Helical recognition by a minibinder of a Bacteroidota HMA domain-containing protein

The surface that the binder covers on this HMA domain-containing protein from Bacteroidota has two parts. One is a largely hydrophobic N-terminal helix. The other is a patch of helix, strand and loop where nonpolar side chains lie among acidic and basic ones. The binder, a 78-residue minibinder, lays its first helix across the mixed patch and its second and third along the N-terminal helix.

Target sequence: MKRLILIMLICITNLAFGQINNKKIETVKIQTSAICDMCEDLIVQQNLAFEKGVRYAEMDLKTGVLTVNYRKDKTSVSHLRSLISSLGYRADSVKADSLAYENLHFCCKKPFEDEK

Starting binder sequence: QERRRRRFRRLRRERNRRRFRRILRRAKRLIRRAGYDPEVVIIIAAEAIRQIIDDTDGDAEVAREMVIEFHIEIVDFL

Predicted starting complex, target first:
């Protein structure tokens, strides 16, 4: 009985791997207001690393540009922008959530910037 | 930047491992409730395999490693 179950599971596994469709994967660049290591840690390491459909994400702290490789069938650019906004950062044309921005560490707020 | 990439990959692996353990525990629980009926075991295990693959977001190498581990664990459990 165990041999039959194992054979069936191997067959099912091979069929399942044959159905993997990577055409639903895209990469996007999102301009954010991130400026320091704490910004990257919050957005990328604490949030995007655990976000459904996100395969990898990387932030360039010199520019604030976030590169996200994601599955279109599990998330979207608009969802990613909203997530970043909810953390207190601007994401392309999406403004930062005001309350989240106010709760950011001071090094995540530019001295001459009034944008949220 | 390489350190941040390594941390991201490690956090992803840890996430995938936690989800795998949850799927495996659930599969074992359901198999026990079904009284180890071979047809039901196959259905439960097939769904668990689909979930494991789906959780890797298209990383076939990671999915394969985890599904191999799932096969070993289920055979030992049965």
């Amino acid at each position: 009985m165990k041999r039959l179950i194992l054979i069936m599971l191997i067959c099912i596994t091979n069929l399942a791997f044959g159905q993997i469709n990577n055409k639903k994967i895209e990469t996007v660049k999102i301009q954010t207001s991130a400026i320091c290591d704490m910004c990257e840690d919050l957005i990328v390491q604490q949030n995007l690393a655990f976000e459904k459909g996100v395969r990898y994400a990387e932030m360039d702290l010199k520019t604030g540009v976030l590169t996200v490789n994601y599955r279109k069938d599990k998330t979207s650019v608009s969802h990613l922008r909203s997530l970043i906004s909810s953390l207190g950062y601007r994401a392309d044309s999406v403004k930062a959530d005001s309350l989240a921005y106010e709760n950011l560490h001071f090094c995540c707020k530019k001295p001459f910037e009034d944008e949220k | 930047q390489e350190r941040r990439r390594r941390r991201f990959r490690r956090l992803r692996r840890e996430r995938n491992r936690r989800r795998f353990r949850r799927i495996l525990r659930r599969a074992k629980r359901l198999i026990r409730r079904a009284g180890y009926d071979p047809e039901v075991v196959i259905i439960i295990a097939a769904e668990a395999i689909r979930q494991i693959i789906d959780d890797t977001d298209g990383d076939a190498e990671v999915a394969r490693e985890m599904v191999i581990e799932f096969h070993i664990e289920i055979v030992d459990f049965l």

All structures and outcomes here come from prediction, and none has been measured. Each trial makes one or more replacements in the template, the best design up to that point, and is judged against it. The starting binder is the first template.

The first trial, R4P+R12N, is predicted to impair binding. In the first helix, binder R4 forms salt bridges with target D37 and E40, whereas proline retains only the backbone hydrogen bond to target Q45. Binder N12 still bonds to the backbone of target A49 but no longer to that of V54, and binder Q1 loses target E58 and M59. Lost charge pairing and proline's poor fit in helices are plausible causes, though neither replacement is tested alone.

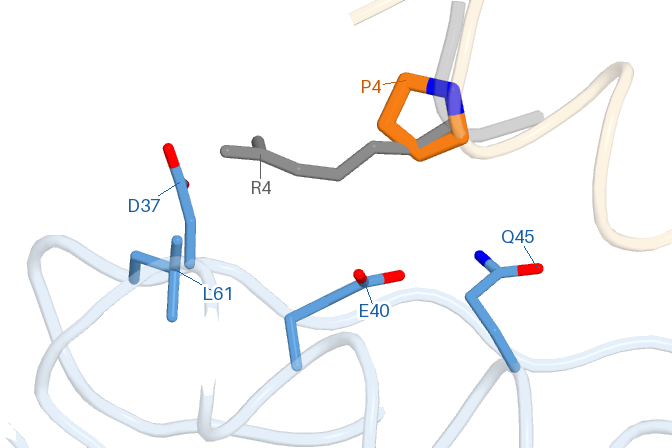
R4P near target D37, E40 and Q45, with the old side chain gray, the new one orange and target residues blue. Only one of the repeated predictions is pictured each time, with dashes for its possible hydrogen bonds; a bond that most other predictions lack is treated as absent in the text.

P38L+A45K, in the second helix, is predicted to be harmful. Binder P38 rests against target M1, but leucine finds no steady partner. Lysine at 45 keeps alanine's contact with target L9 while bringing a charge to a greasy surface. Binder V41, I42 and A46 lose target I5, M8 and I12, respectively, suggesting that the pair unseats this stretch of helix.

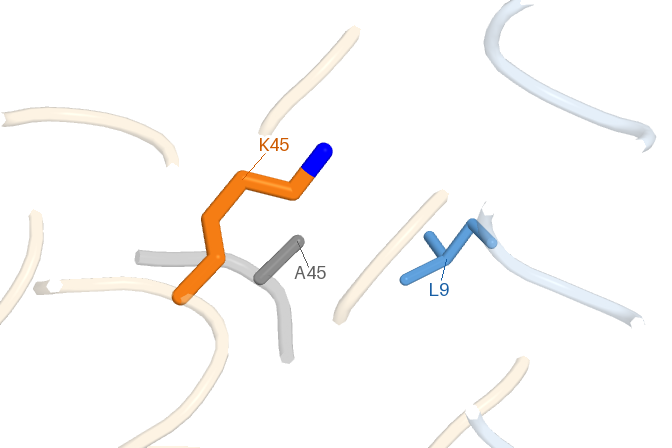
A45K beside target L9.

D55S is predicted to be tolerated. Neither aspartate nor serine at this second-helix position contacts the target steadily, so the charge appears dispensable. The result is level with the template, which is retained.

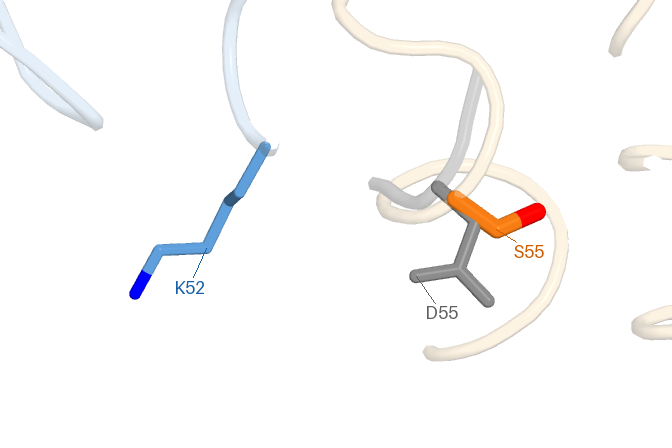
D55S with target K52.

For R50Q+G58L, the outcome is predicted to be damaging. Binder Q50 gains a hydrogen bond to target Q19 where arginine had no steady contact. In the loop after the second helix, however, the backbone of binder G58 bonds to target R55, while leucine only grazes R55 and R71. Several contacts along the target's N-terminal helix also rearrange. Glycine may permit a turn that leucine resists, but the two effects are not separated.

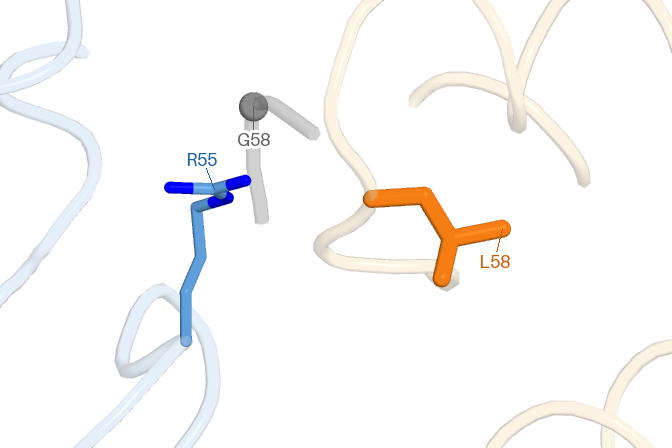
G58L near target R55, with the old binder laid onto the new pose.

R15K is predicted to be harmless, without displacing the template. Lysine lies against target F50 just as arginine does in the first helix. Both offer a long aliphatic stem and a positive tip, and either seems to suit the aromatic ring.

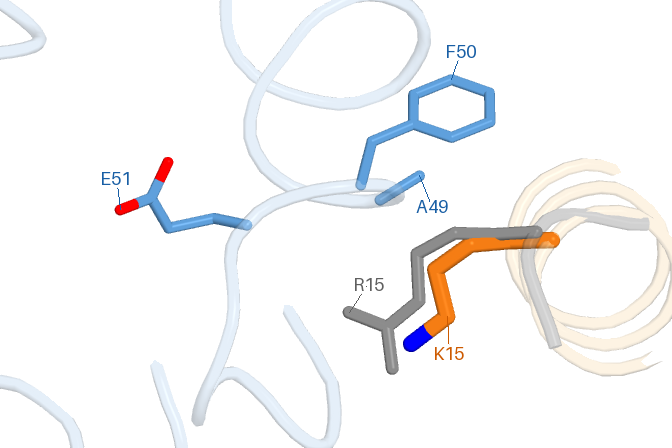
R15K with target A49, F50 and E51.

The replacement F8G is predicted to impair binding severely. Binder F8 nestles among target V44, L48, A49, Y56 and A57, and its backbone bonds to Q45. With glycine, no reliable bound arrangement emerges. Removing the ring presumably empties a hydrophobic pocket, and the added flexibility may weaken the first helix as well.

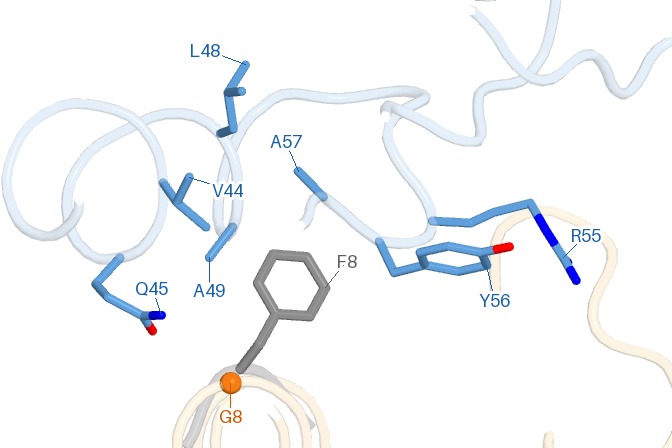
F8G amid target V44, L48, A49, Y56 and A57.

In the third helix, A63I+R64Y is predicted to be harmful. Both original residues touch target F17. Tyrosine maintains that contact, but isoleucine meets target I20 instead, and binder I53 loses F17. Farther off, binder D59 gains a salt bridge to target R55, while binder D54 comes close to the like-charged target D73. The bulkier pair may disturb the fit around F17.

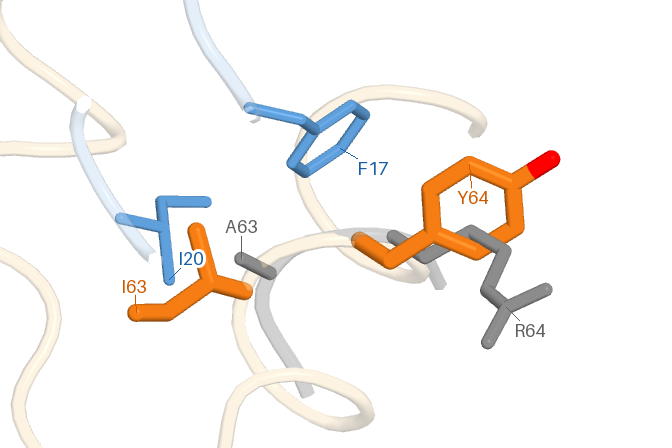
A63I+R64Y with target F17 and I20.

R4V+A60G is predicted to be damaging. Valine preserves the backbone bond to target Q45 but cannot pair with target D37 and E40 as arginine does. Binder position 60, in the third helix, only brushes the target before and after, and binder F8 loses target L48. The missing salt bridges again offer an explanation, although glycine could also destabilize its helix.

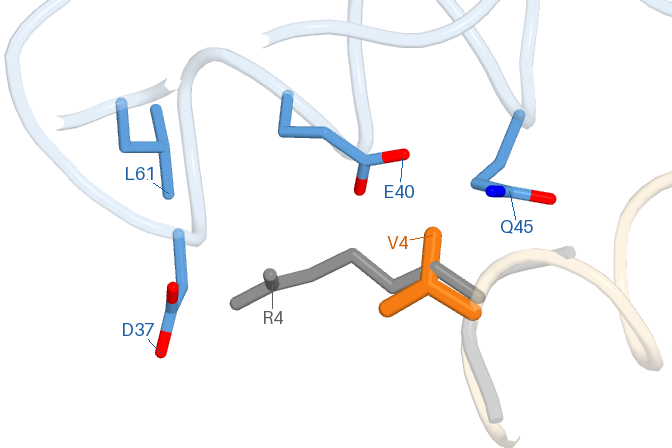
R4V near target D37, E40 and Q45.

On its own, A63R is predicted to impair binding. Arginine still touches target F17, but binder I53 loses target A16, binder F8 loses target L48, and binder D54 gives up a backbone bond to target K74 while gaining a salt bridge to target R71. A long, charged side chain seems to fit less well than alanine here, perhaps shifting the binder as a whole.

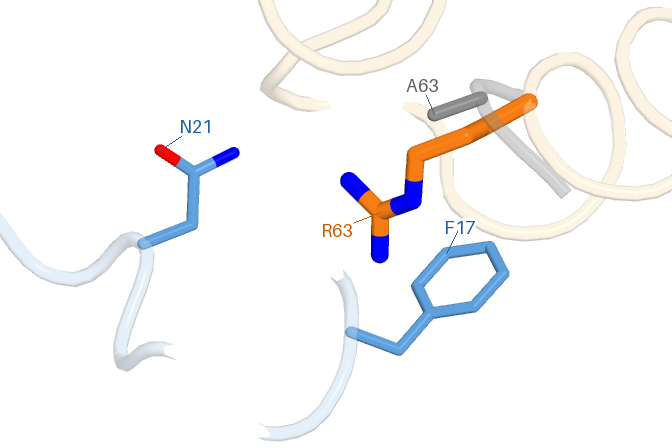
A63R beside target F17 and N21.

The trial of R7L+D54E is predicted to be harmful. Leucine keeps the first helix's contact with target Q45 but forfeits the salt bridge from binder R7 to target D41. In the second helix, binder D54 pairs with target K52 and K74; the longer glutamate keeps K74, loses K52 and approaches the acidic target D73. Both replacements appear to worsen the charge match, and either could be responsible.

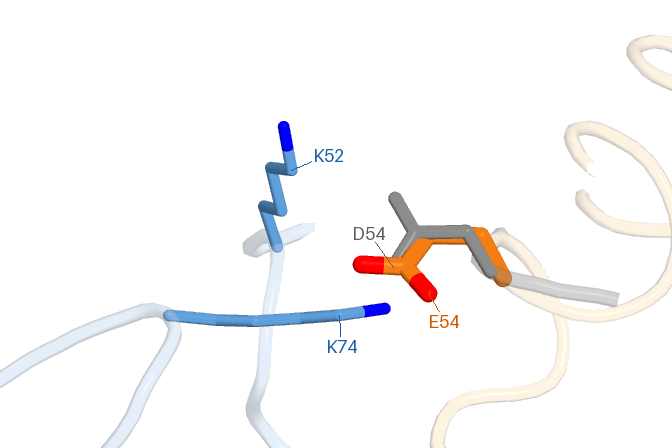
D54E with target K52 and K74.

R18N is predicted to be tolerated, leaving the template in place. Binder R18, in the first helix, only skims target F50, and asparagine has no steady contact. So marginal an interaction apparently contributes little.

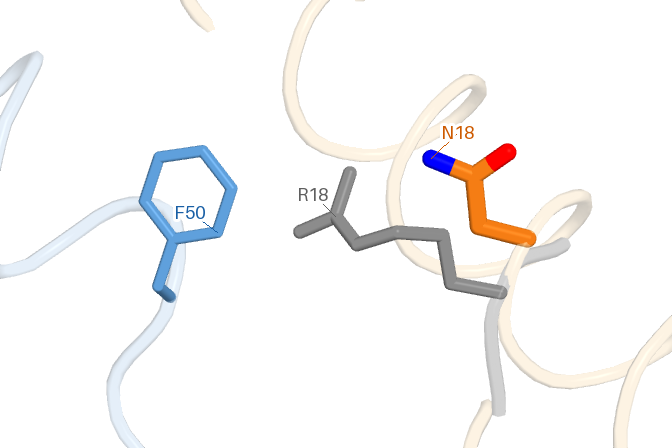
R18N near target F50.

R33E+R50K is predicted to be harmless and is not carried forward. These positions, in the first and second helices, have no steady target contact before or after, which probably explains why even a charge reversal makes little difference.

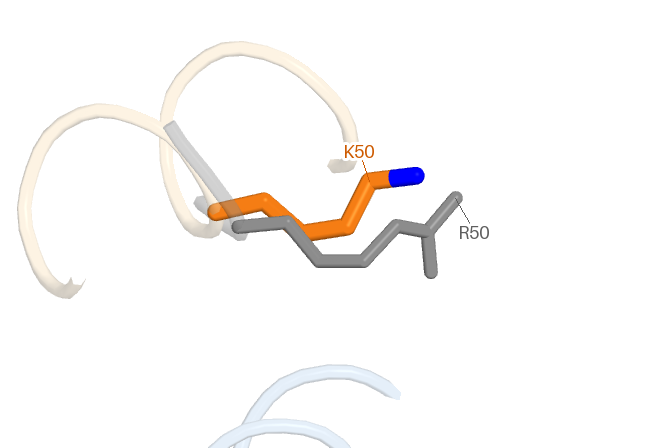
R50K, with no target residue close enough to be drawn.

R4Q+A63K is predicted to be severely damaging. No dependable complex is obtained, so there are no new contacts to inspect. Glutamine lacks the charge that binder R4 offers target D37 and E40, and lysine puts a long, charged chain where alanine meets target F17. Both echo earlier unfavorable trials, but their shares in this large loss are unknown.

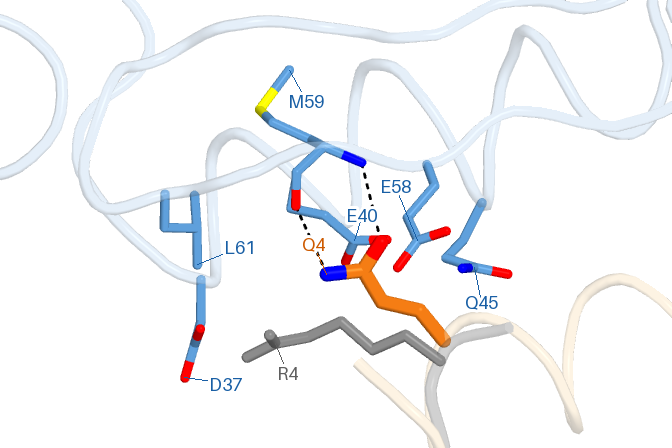
R4Q with target D37, E40 and Q45.

Shortening the second helix's side chains with V41A+I49V is predicted to be tolerated, and the template stays. Alanine gives up valine's contact with target I5. Binder I49 only grazes target L9 and T13, and valine still grazes T13. A backbone bond from binder D54 and a salt bridge from binder D57, both to target K74, also disappear, so these contacts seem individually expendable.

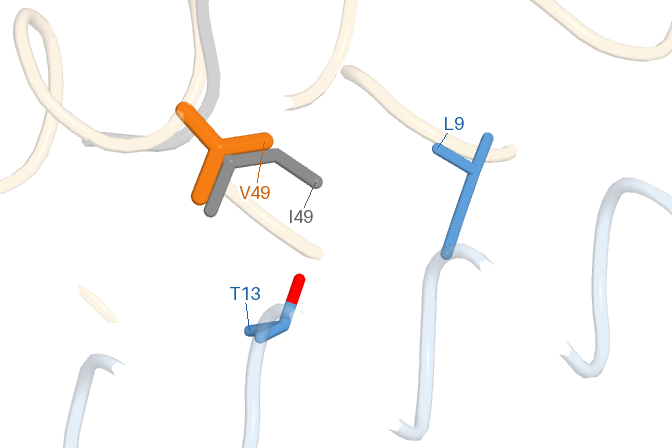
I49V near target L9 and T13.

I49Q+H71N is predicted to be harmless, though no advance on the template. Glutamine turns a glancing contact into packing against target I12 and T13, with hydrogen bonds to T13. In the third helix, binder H71 touches target L9, I10 and T13; asparagine keeps the L9 contact and the hydrogen bond to T13. Binder I74 and V75 gain target L9 and K2, but binder V41, A45 and A46 lose target I5, L9 and I12. The gains and losses may offset each other.

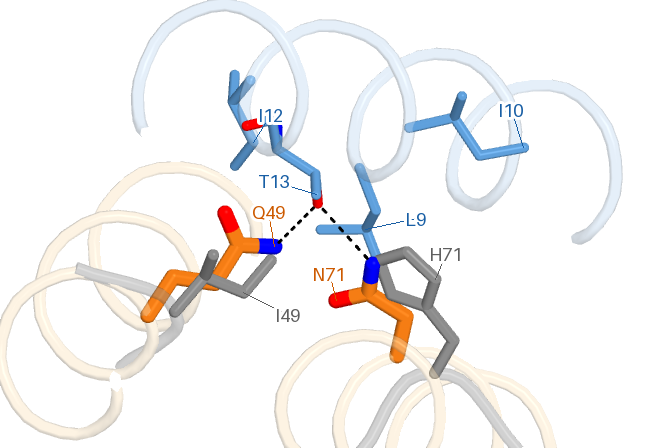
I49Q+H71N with target L9, I10, I12 and T13.

H71N alone is predicted to improve binding, and it enters the template. Asparagine again holds target L9 and bonds to T13, while binder V75 gains target K2. Binder V41 and A45 lose their contacts, but this time binder A46 keeps target I12. The smaller polar residue may let the end of the third helix settle closer, although the contacts do not fully explain the gain. Comparison with the preceding trial suggests that I49Q cancels this benefit despite its extra hydrogen bonds.

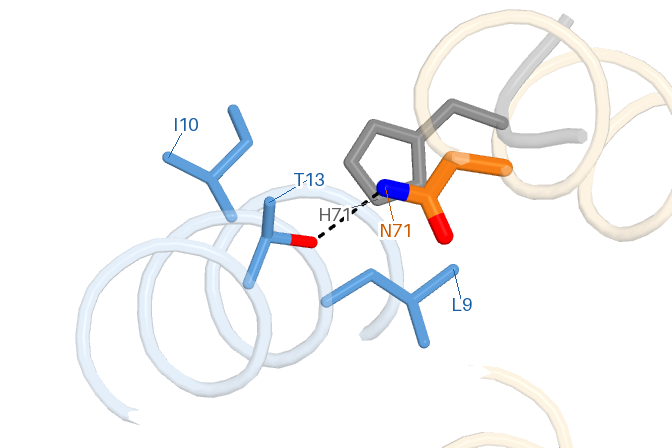
H71N with target L9, I10 and T13.

Made on the H71N template, V75I+L78V is predicted to be advantageous, and both replacements are kept. Binder V75 touches target K2 and L6. Isoleucine retains the backbone bond to K2 and fits against target I5, L6 and L9. At the binder's C-terminus, L78 leans on target I5, whereas valine only brushes K2 and I5. Binder V41 regains target I5, and binder I74 meets target L9. Fuller hydrophobic packing at position 75 is a likely reason, but the shorter residue at 78 may help make room.

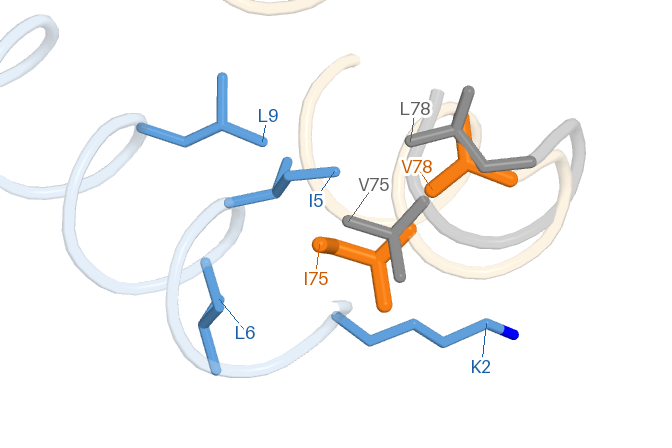
V75I+L78V with target K2, I5, L6 and L9.

The best design overall carries H71N+V75I+L78V and is predicted to bind better than the starting binder, with a confidently modelled interface.

Final binder sequence: QERRRRRFRRLRRERNRRRFRRILRRAKRLIRRAGYDPEVVIIIAAEAIRQIIDDTDGDAEVAREMVIEFNIEIIDFV

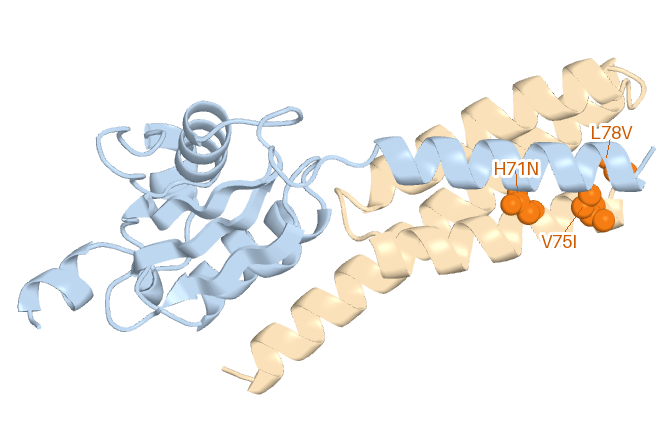
The final complex, with the target pale blue, the binder pale orange and side chains that differ from the start as orange spheres.

On the mixed patch, the predictions favor a large hydrophobic anchor, binder F8, in the pocket formed by target V44, L48, A49, Y56 and A57. They also favor keeping the charges around it: binder R4 and R7 facing target D37, E40 and D41, and binder D54 facing target K74, although these were altered only in combination. Either arginine or lysine serves at binder position 15 against target F50, and glycine at 58 preserves the loop's backbone bond to target R55.

Along the N-terminal helix, the predictions favor close, mostly nonpolar packing: alanine at binder position 63 beside target F17, a small polar asparagine at 71 bonded to target T13, and isoleucine at 75, together with valine at 78, by target I5, L6 and L9. Binder positions 18, 33 and 55 appear permissive. They argue against stripping the anchor, neutralizing position 4, or placing long, charged side chains against the hydrophobic helix, above all at position 63.